# Binding a greasy strand with a charged rim on a UspA domain

How do you cover an oily patch of protein when its border is full of arginines? This site on a UspA domain-containing protein from the Terrabacteria group has a hydrophobic β-strand at its center, leucine-rich helices alongside, and positive charges around the edge. A binder has to bury the first two while leaving those charges near water or a polar partner.

The target sequence: MERTARHILVATDLSPSTGPLFAVASSLVRPGAEVIGLHVYTPEDYVAVQRETGMPIDQYLANIRAEMRFQADQAGIPPASIRFEIVEGWSVPEQILSAATRFGAALIVMATHGRTGLRRALMGSVAEEVLRRAGTPVLIAPTAALDALRTREGVHAA

The starting design, a 66-residue minibinder: MLTEEEQKELLEEVKELDKKQYEILGIDEDDEDPDALKYYMLVDPKEGKKLFKIKGGNYEEIDFDE

Every structure and outcome here is a computational prediction, and nothing has been measured at the bench. Each mutant is built on the best design so far, the reference, and compared with it.

## The end of the first helix

The I24E mutant's predicted grip on the target is much tighter than before. In the starting design, the binder's Ile24 rests against target Leu149 and makes a backbone hydrogen bond to target Arg152. Glutamate keeps no steady contact in this model, and the binder's Leu17 and Lys49 also give up some contact.

Meanwhile, the binder's Leu37 settles onto target Pro142 and Leu146. The benefit may come from that reseating, though the contacts don't show how glutamate brings it about. I24E becomes the reference.

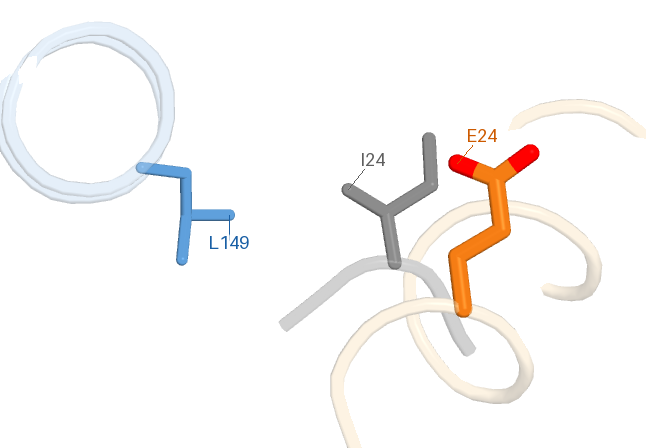
I24E near target Leu149, with the old side chain in gray, the new one in orange and target residues in blue. Here and below, any dashes link polar atoms that lie close in one sampled model; only those that persist from model to model count as bonds in the text.

## The second strand, the tail and the first strand

L51F is predicted to be binding-neutral. Leu51, on the binder's second strand, only grazes target Leu131, while the larger phenylalanine packs against it. The fuller contact brings no evident benefit, so the reference stays.

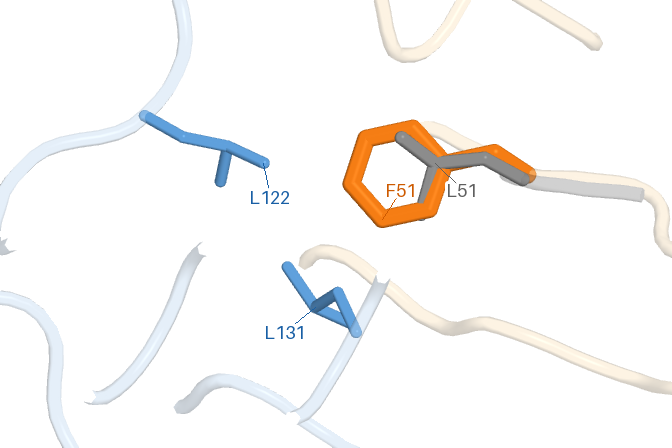
L51F with target Leu122 and Leu131.

With F64W in place, the binder is expected to hold the target about as before. Phe64, in the binder's tail, lies against target Leu131 and Arg132, and tryptophan keeps only the leucine. A bigger ring seems to have little to offer here, and it is not kept.

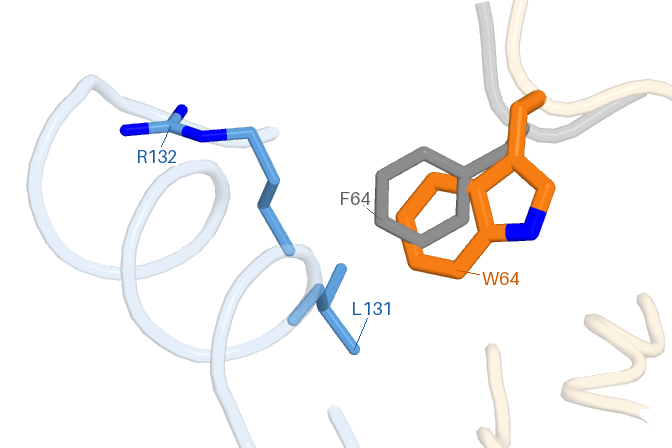
F64W with target Leu131 and Arg132.

M41L against the reference: about equivalent in the prediction. On the binder's first strand, methionine and leucine both pack against target Leu139, as suits two nonpolar side chains of similar size. The binder's Met1 also gains a backbone hydrogen bond to target Thr4, but the reference is unchanged.

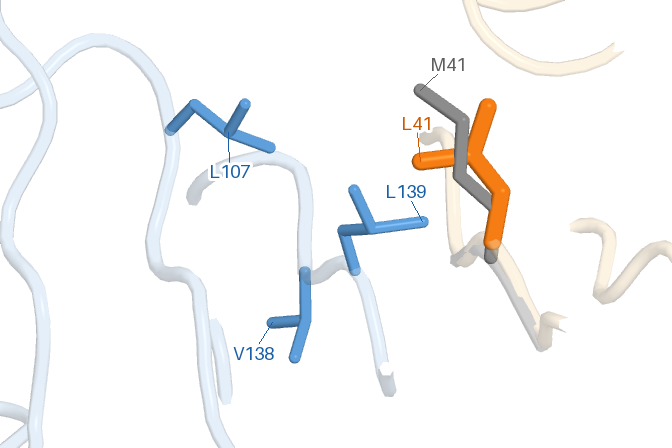
M41L with target Leu107, Val138 and Leu139.

## Around the target's last helix and central strand

The L37Y mutant's modelled grip is far looser. Leu37, in the loop before the binder's first strand, nestles among target Pro142, Ala145 and Leu146. Tyrosine finds no lasting contact, and the binder takes up a different pose. Its long, rigid ring probably cannot fit where a compact leucine does, so Leu37 stays.

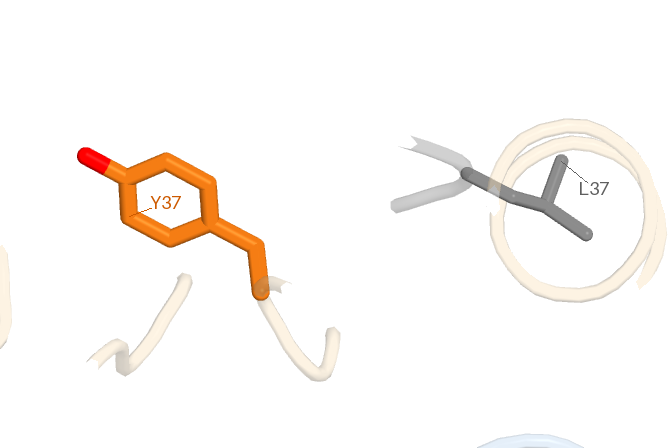
L37Y, with the old binder laid onto the new pose and no target residue close enough to draw.

L25R is a predicted loss for binding. Leu25, on the binder's first helix, packs against target Leu149, whereas arginine has no steady partner. The pose shifts, and despite some new contacts elsewhere, the binder's Leu37 and Tyr39 lose part of their packing. A positive charge is plausibly a poor match for a leucine with target Arg152 nearby, and the mutation is dropped.

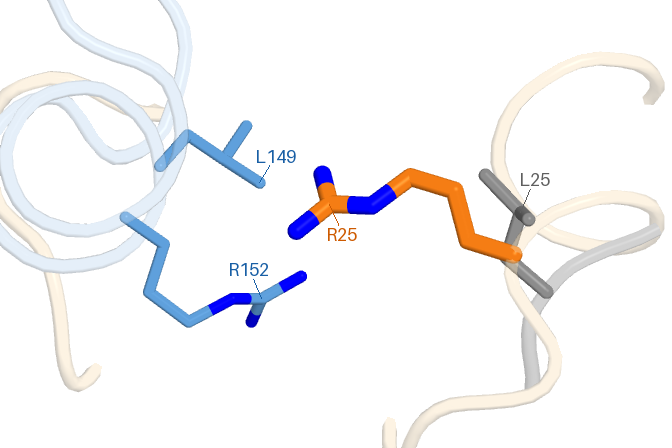
L25R with target Leu149 and Arg152.

With Y39L, the binder is predicted to bind far more loosely. Tyr39, on the binder's first strand, spans target Val24, Leu139, Ala141 and Pro142. Leucine reaches only target Met123, and the binder's Leu37 loses its hold on Pro142 and Leu146. Being hydrophobic is evidently not enough here: the ring's breadth seems to matter, both for its own packing and for its neighbors'. Tyr39 is retained.

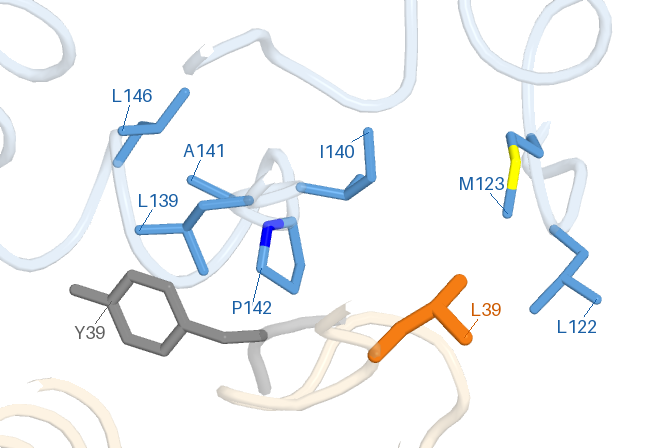
Y39L with target Leu122, Met123, Leu139, Ile140, Ala141, Pro142 and Leu146.

## The flanking loops and the helix tip

K46R+D65Y against the reference: computed to be about equal. At binder loop position 46, arginine keeps lysine's packing on target Gly135 and adds a hydrogen bond to its backbone. In the tail, Asp65 merely brushes target Arg132, while tyrosine packs on target Leu122. Together these new contacts make no clear difference, and neither mutation is kept.

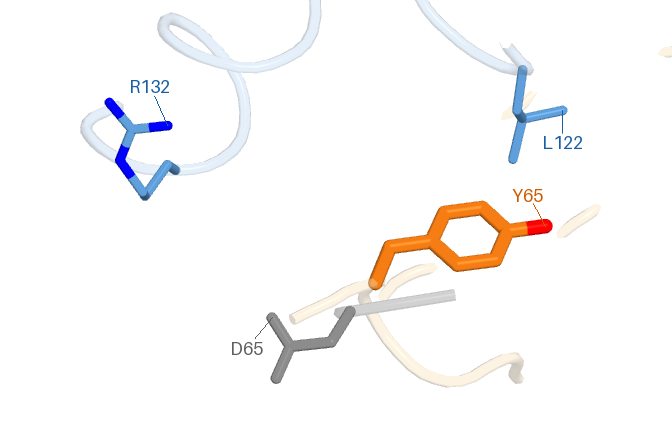
D65Y with target Leu122 and Arg132.

The L25Y mutant's predicted grip is no tighter or looser than before. Tyrosine preserves leucine's contact with target Leu149, and also packs against and hydrogen-bonds to target Glu153. Set beside L25R, this suggests that nonpolar contact with Leu149 is what counts, with little gained from a hydrogen bond that must compete with water. Leu25 remains.

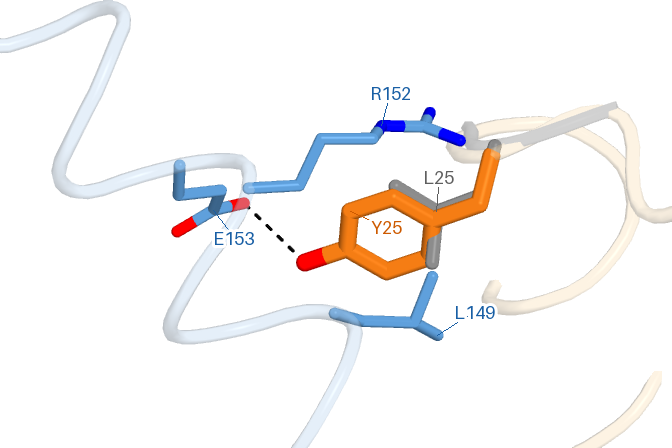
L25Y with target Leu149, Arg152 and Glu153.

## Along the paired strands

L25V+Y40Q is a large predicted loss for binding. In the reference, the binder's Leu25 touches target Leu149, and its Tyr40 covers target Leu122, Met123 and Ile140 while pairing with the Ile140 backbone. The mutant cannot be placed reliably on the target, so its contacts are unknown. Valine's shorter reach or glutamine's polarity could be responsible, but neither is tested alone. Both are discarded.

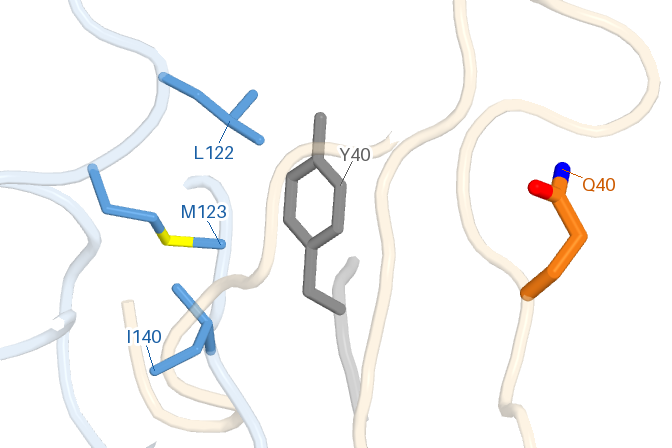
Y40Q with target Leu122, Met123 and Ile140, the mutant laid onto the earlier design's pose.

Once M41L+D44H is introduced, the binder is predicted to bind more tightly. Leu41 packs on target Leu139 just as methionine does. In the binder loop that follows, Asp44 has no steady partner, but histidine hydrogen-bonds to the backbone of target Ala134 and Thr136. It also lies against target Gly135, Thr136 and Pro137, taking over from the binder's Pro45.

Since M41L alone is neutral, histidine is the likely source of the gain. Its ring can donate a hydrogen bond to a backbone carbonyl, which a charged aspartate cannot. The double mutant becomes the reference.

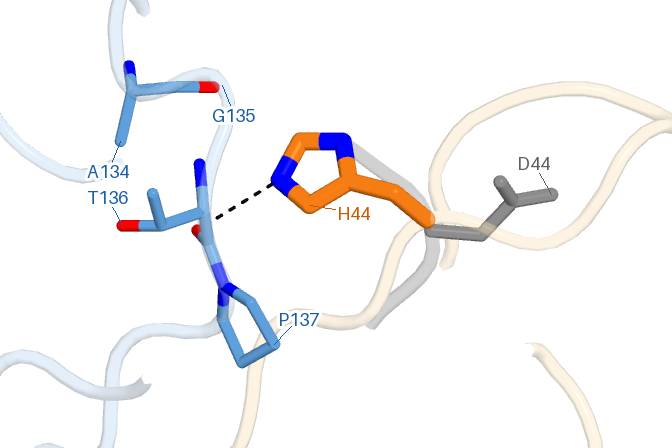
D44H with target Ala134, Gly135, Thr136 and Pro137.

## The arginine rim

E13P+K49Y against the reference: far weaker in the prediction. Glu13, in the binder's first helix, forms salt bridges with target Arg6 and Arg30, and the binder's Lys49 hydrogen-bonds to the backbone of target Arg132. No trustworthy pose emerges for the mutant. Proline removes a charge and tends to break helices, while tyrosine lacks lysine's flexible amine. Either could do the damage, and neither is kept.

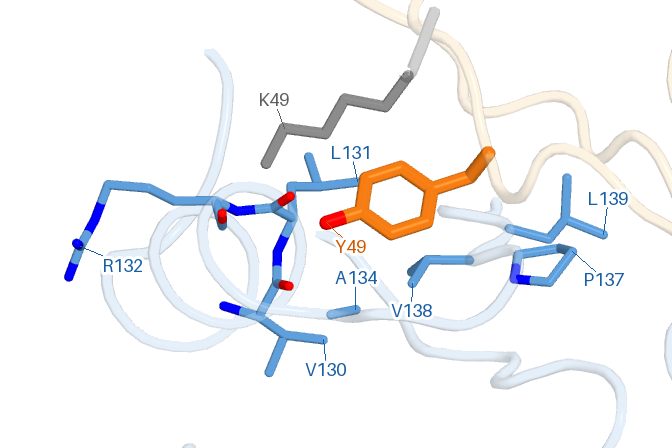
K49Y with target Val130, Leu131, Arg132, Ala134, Pro137, Val138 and Leu139, the mutant laid onto the earlier design's pose.

## The loop before the first strand, and the binder's far edge

The A36K+L51F mutant's computed grip is far looser. In the reference, the binder's Ala36 only skims target Pro142, as its Leu51 does target Leu131. The mutant has no dependable pose to inspect and is set aside. L51F was harmless on the earlier reference, which casts suspicion on the lysine.

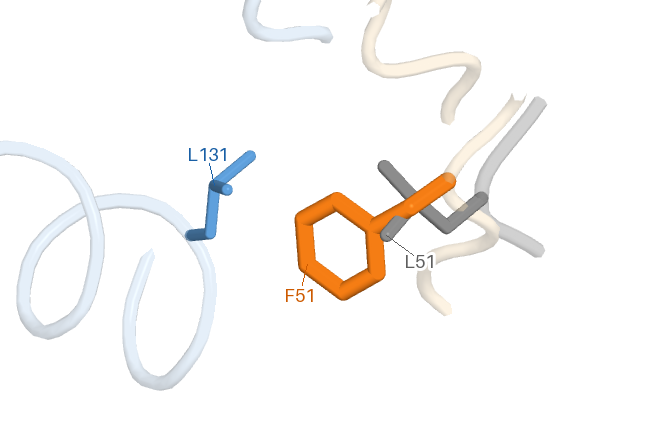
L51F with target Leu131, the mutant laid onto the earlier design's pose.

A36K alone is a large predicted loss for binding. Lysine makes no steady contact where alanine skims target Pro142. The pose shifts, and the binder's Met1, Leu2 and Glu6 lose interactions with target Thr4. This mutation is therefore enough to account for the preceding result. Alanine's slight contact doesn't explain so large an effect, but the loop may need a small, uncharged residue to sit properly. Ala36 stays.

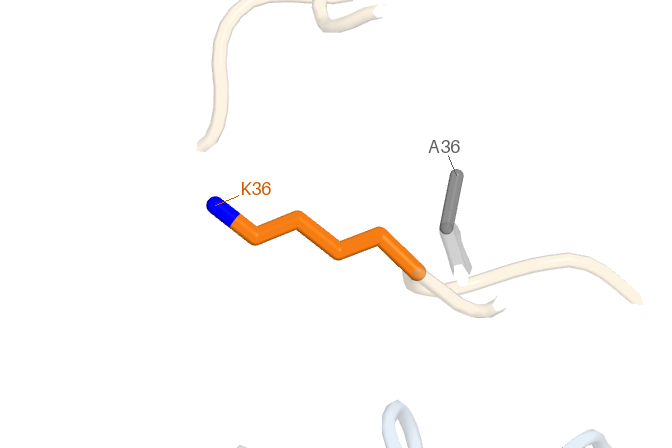
A36K, with no target residue close enough to draw.

With L37Y on the present reference, the binder is again expected to bind far more loosely. Leucine's packing on target Pro142, Ala145 and Leu146 disappears, tyrosine replaces none of it, and the pose shifts. His44 apparently cannot compensate, and the mutation is dropped.

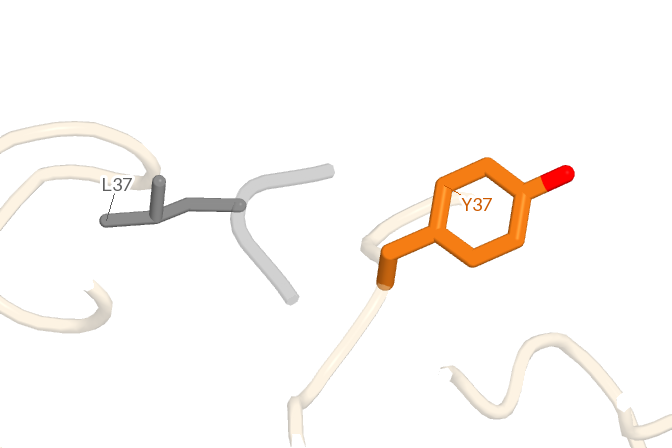
L37Y, with the old binder laid onto the new pose and no target residue within drawing range.

K38S+L51F against the reference: predicted to be about equivalent. The binder's Lys38 and its serine replacement both barely reach the target around Ile140 and Pro142. Phe51 packs on target Met123 and Leu131, improving on leucine's glancing contact, while the binder's Leu37 slips off Pro142. Position 38 seems more forgiving than its neighbors, but the reference stands.

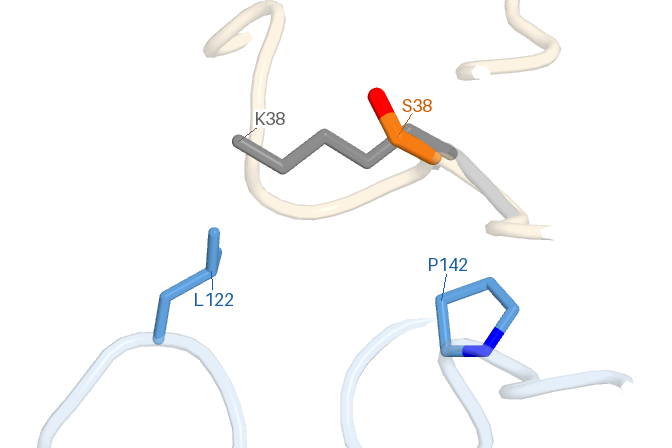
K38S with target Leu122 and Pro142.

The L37Y+F64I mutant's predicted grip is far looser than the reference's. Tyrosine again forfeits leucine's packing on target Pro142, Ala145 and Leu146, the pose shifts, and contacts with target Thr4 are lost. Binder position 64 now has no steady contact as either phenylalanine or isoleucine. L37Y is sufficient to explain the drop, and the pair is not kept.

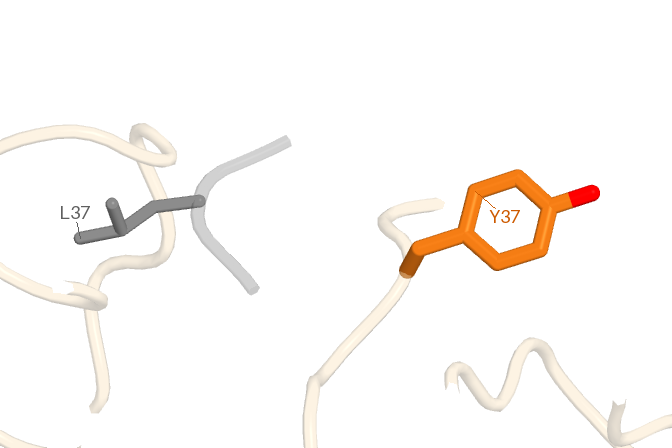
L37Y in the double mutant, with the old binder laid onto the new pose and no target residue near enough to draw.

## What this target wants

The best design is I24E+M41L+D44H. It is predicted to bind far better than the start, and its interface is modelled with confidence.

Its sequence: MLTEEEQKELLEEVKELDKKQYEELGIDEDDEDPDALKYYLLVHPKEGKKLFKIKGGNYEEIDFDE

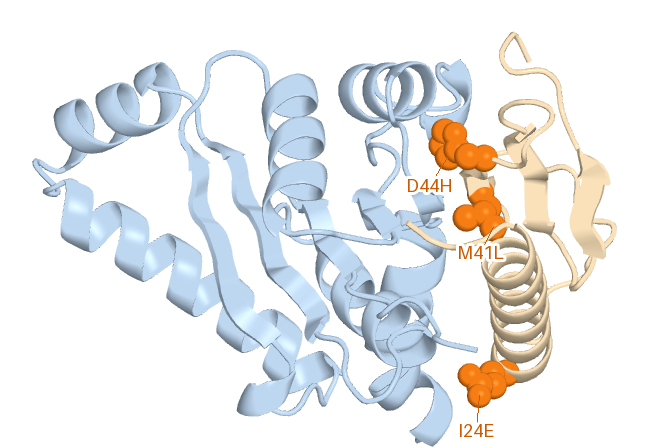
The final complex, with the target in pale blue, the binder in pale orange and the side chains that differ from the start as orange spheres.

The predictions favor a binder strand that pairs with the target's backbone, through binder Tyr40 with target Ile140 and binder Leu42 with target Val138. Around it, shape matters: a compact leucine at binder position 37, a broad aromatic at 39, and leucine or methionine at 41. Histidine at 44 suits the exposed backbone of the target's loop.

On the binder's first helix, the models favor glutamate over isoleucine at 24, and leucine or tyrosine at 25. They also place binder Leu10 and Val14 against target Leu28, with binder Glu9, Glu13 and Asp33 meeting the arginine rim, though none of these is tested alone.

The predictions argue against arginine at binder position 25, lysine at 36, tyrosine at 37 and leucine at 39, as well as the pairs L25V+Y40Q and E13P+K49Y. Larger rings at 51 and 64 bring no predicted benefit, so preserving the fit around the central strand looks more valuable than adding bulk at the edges.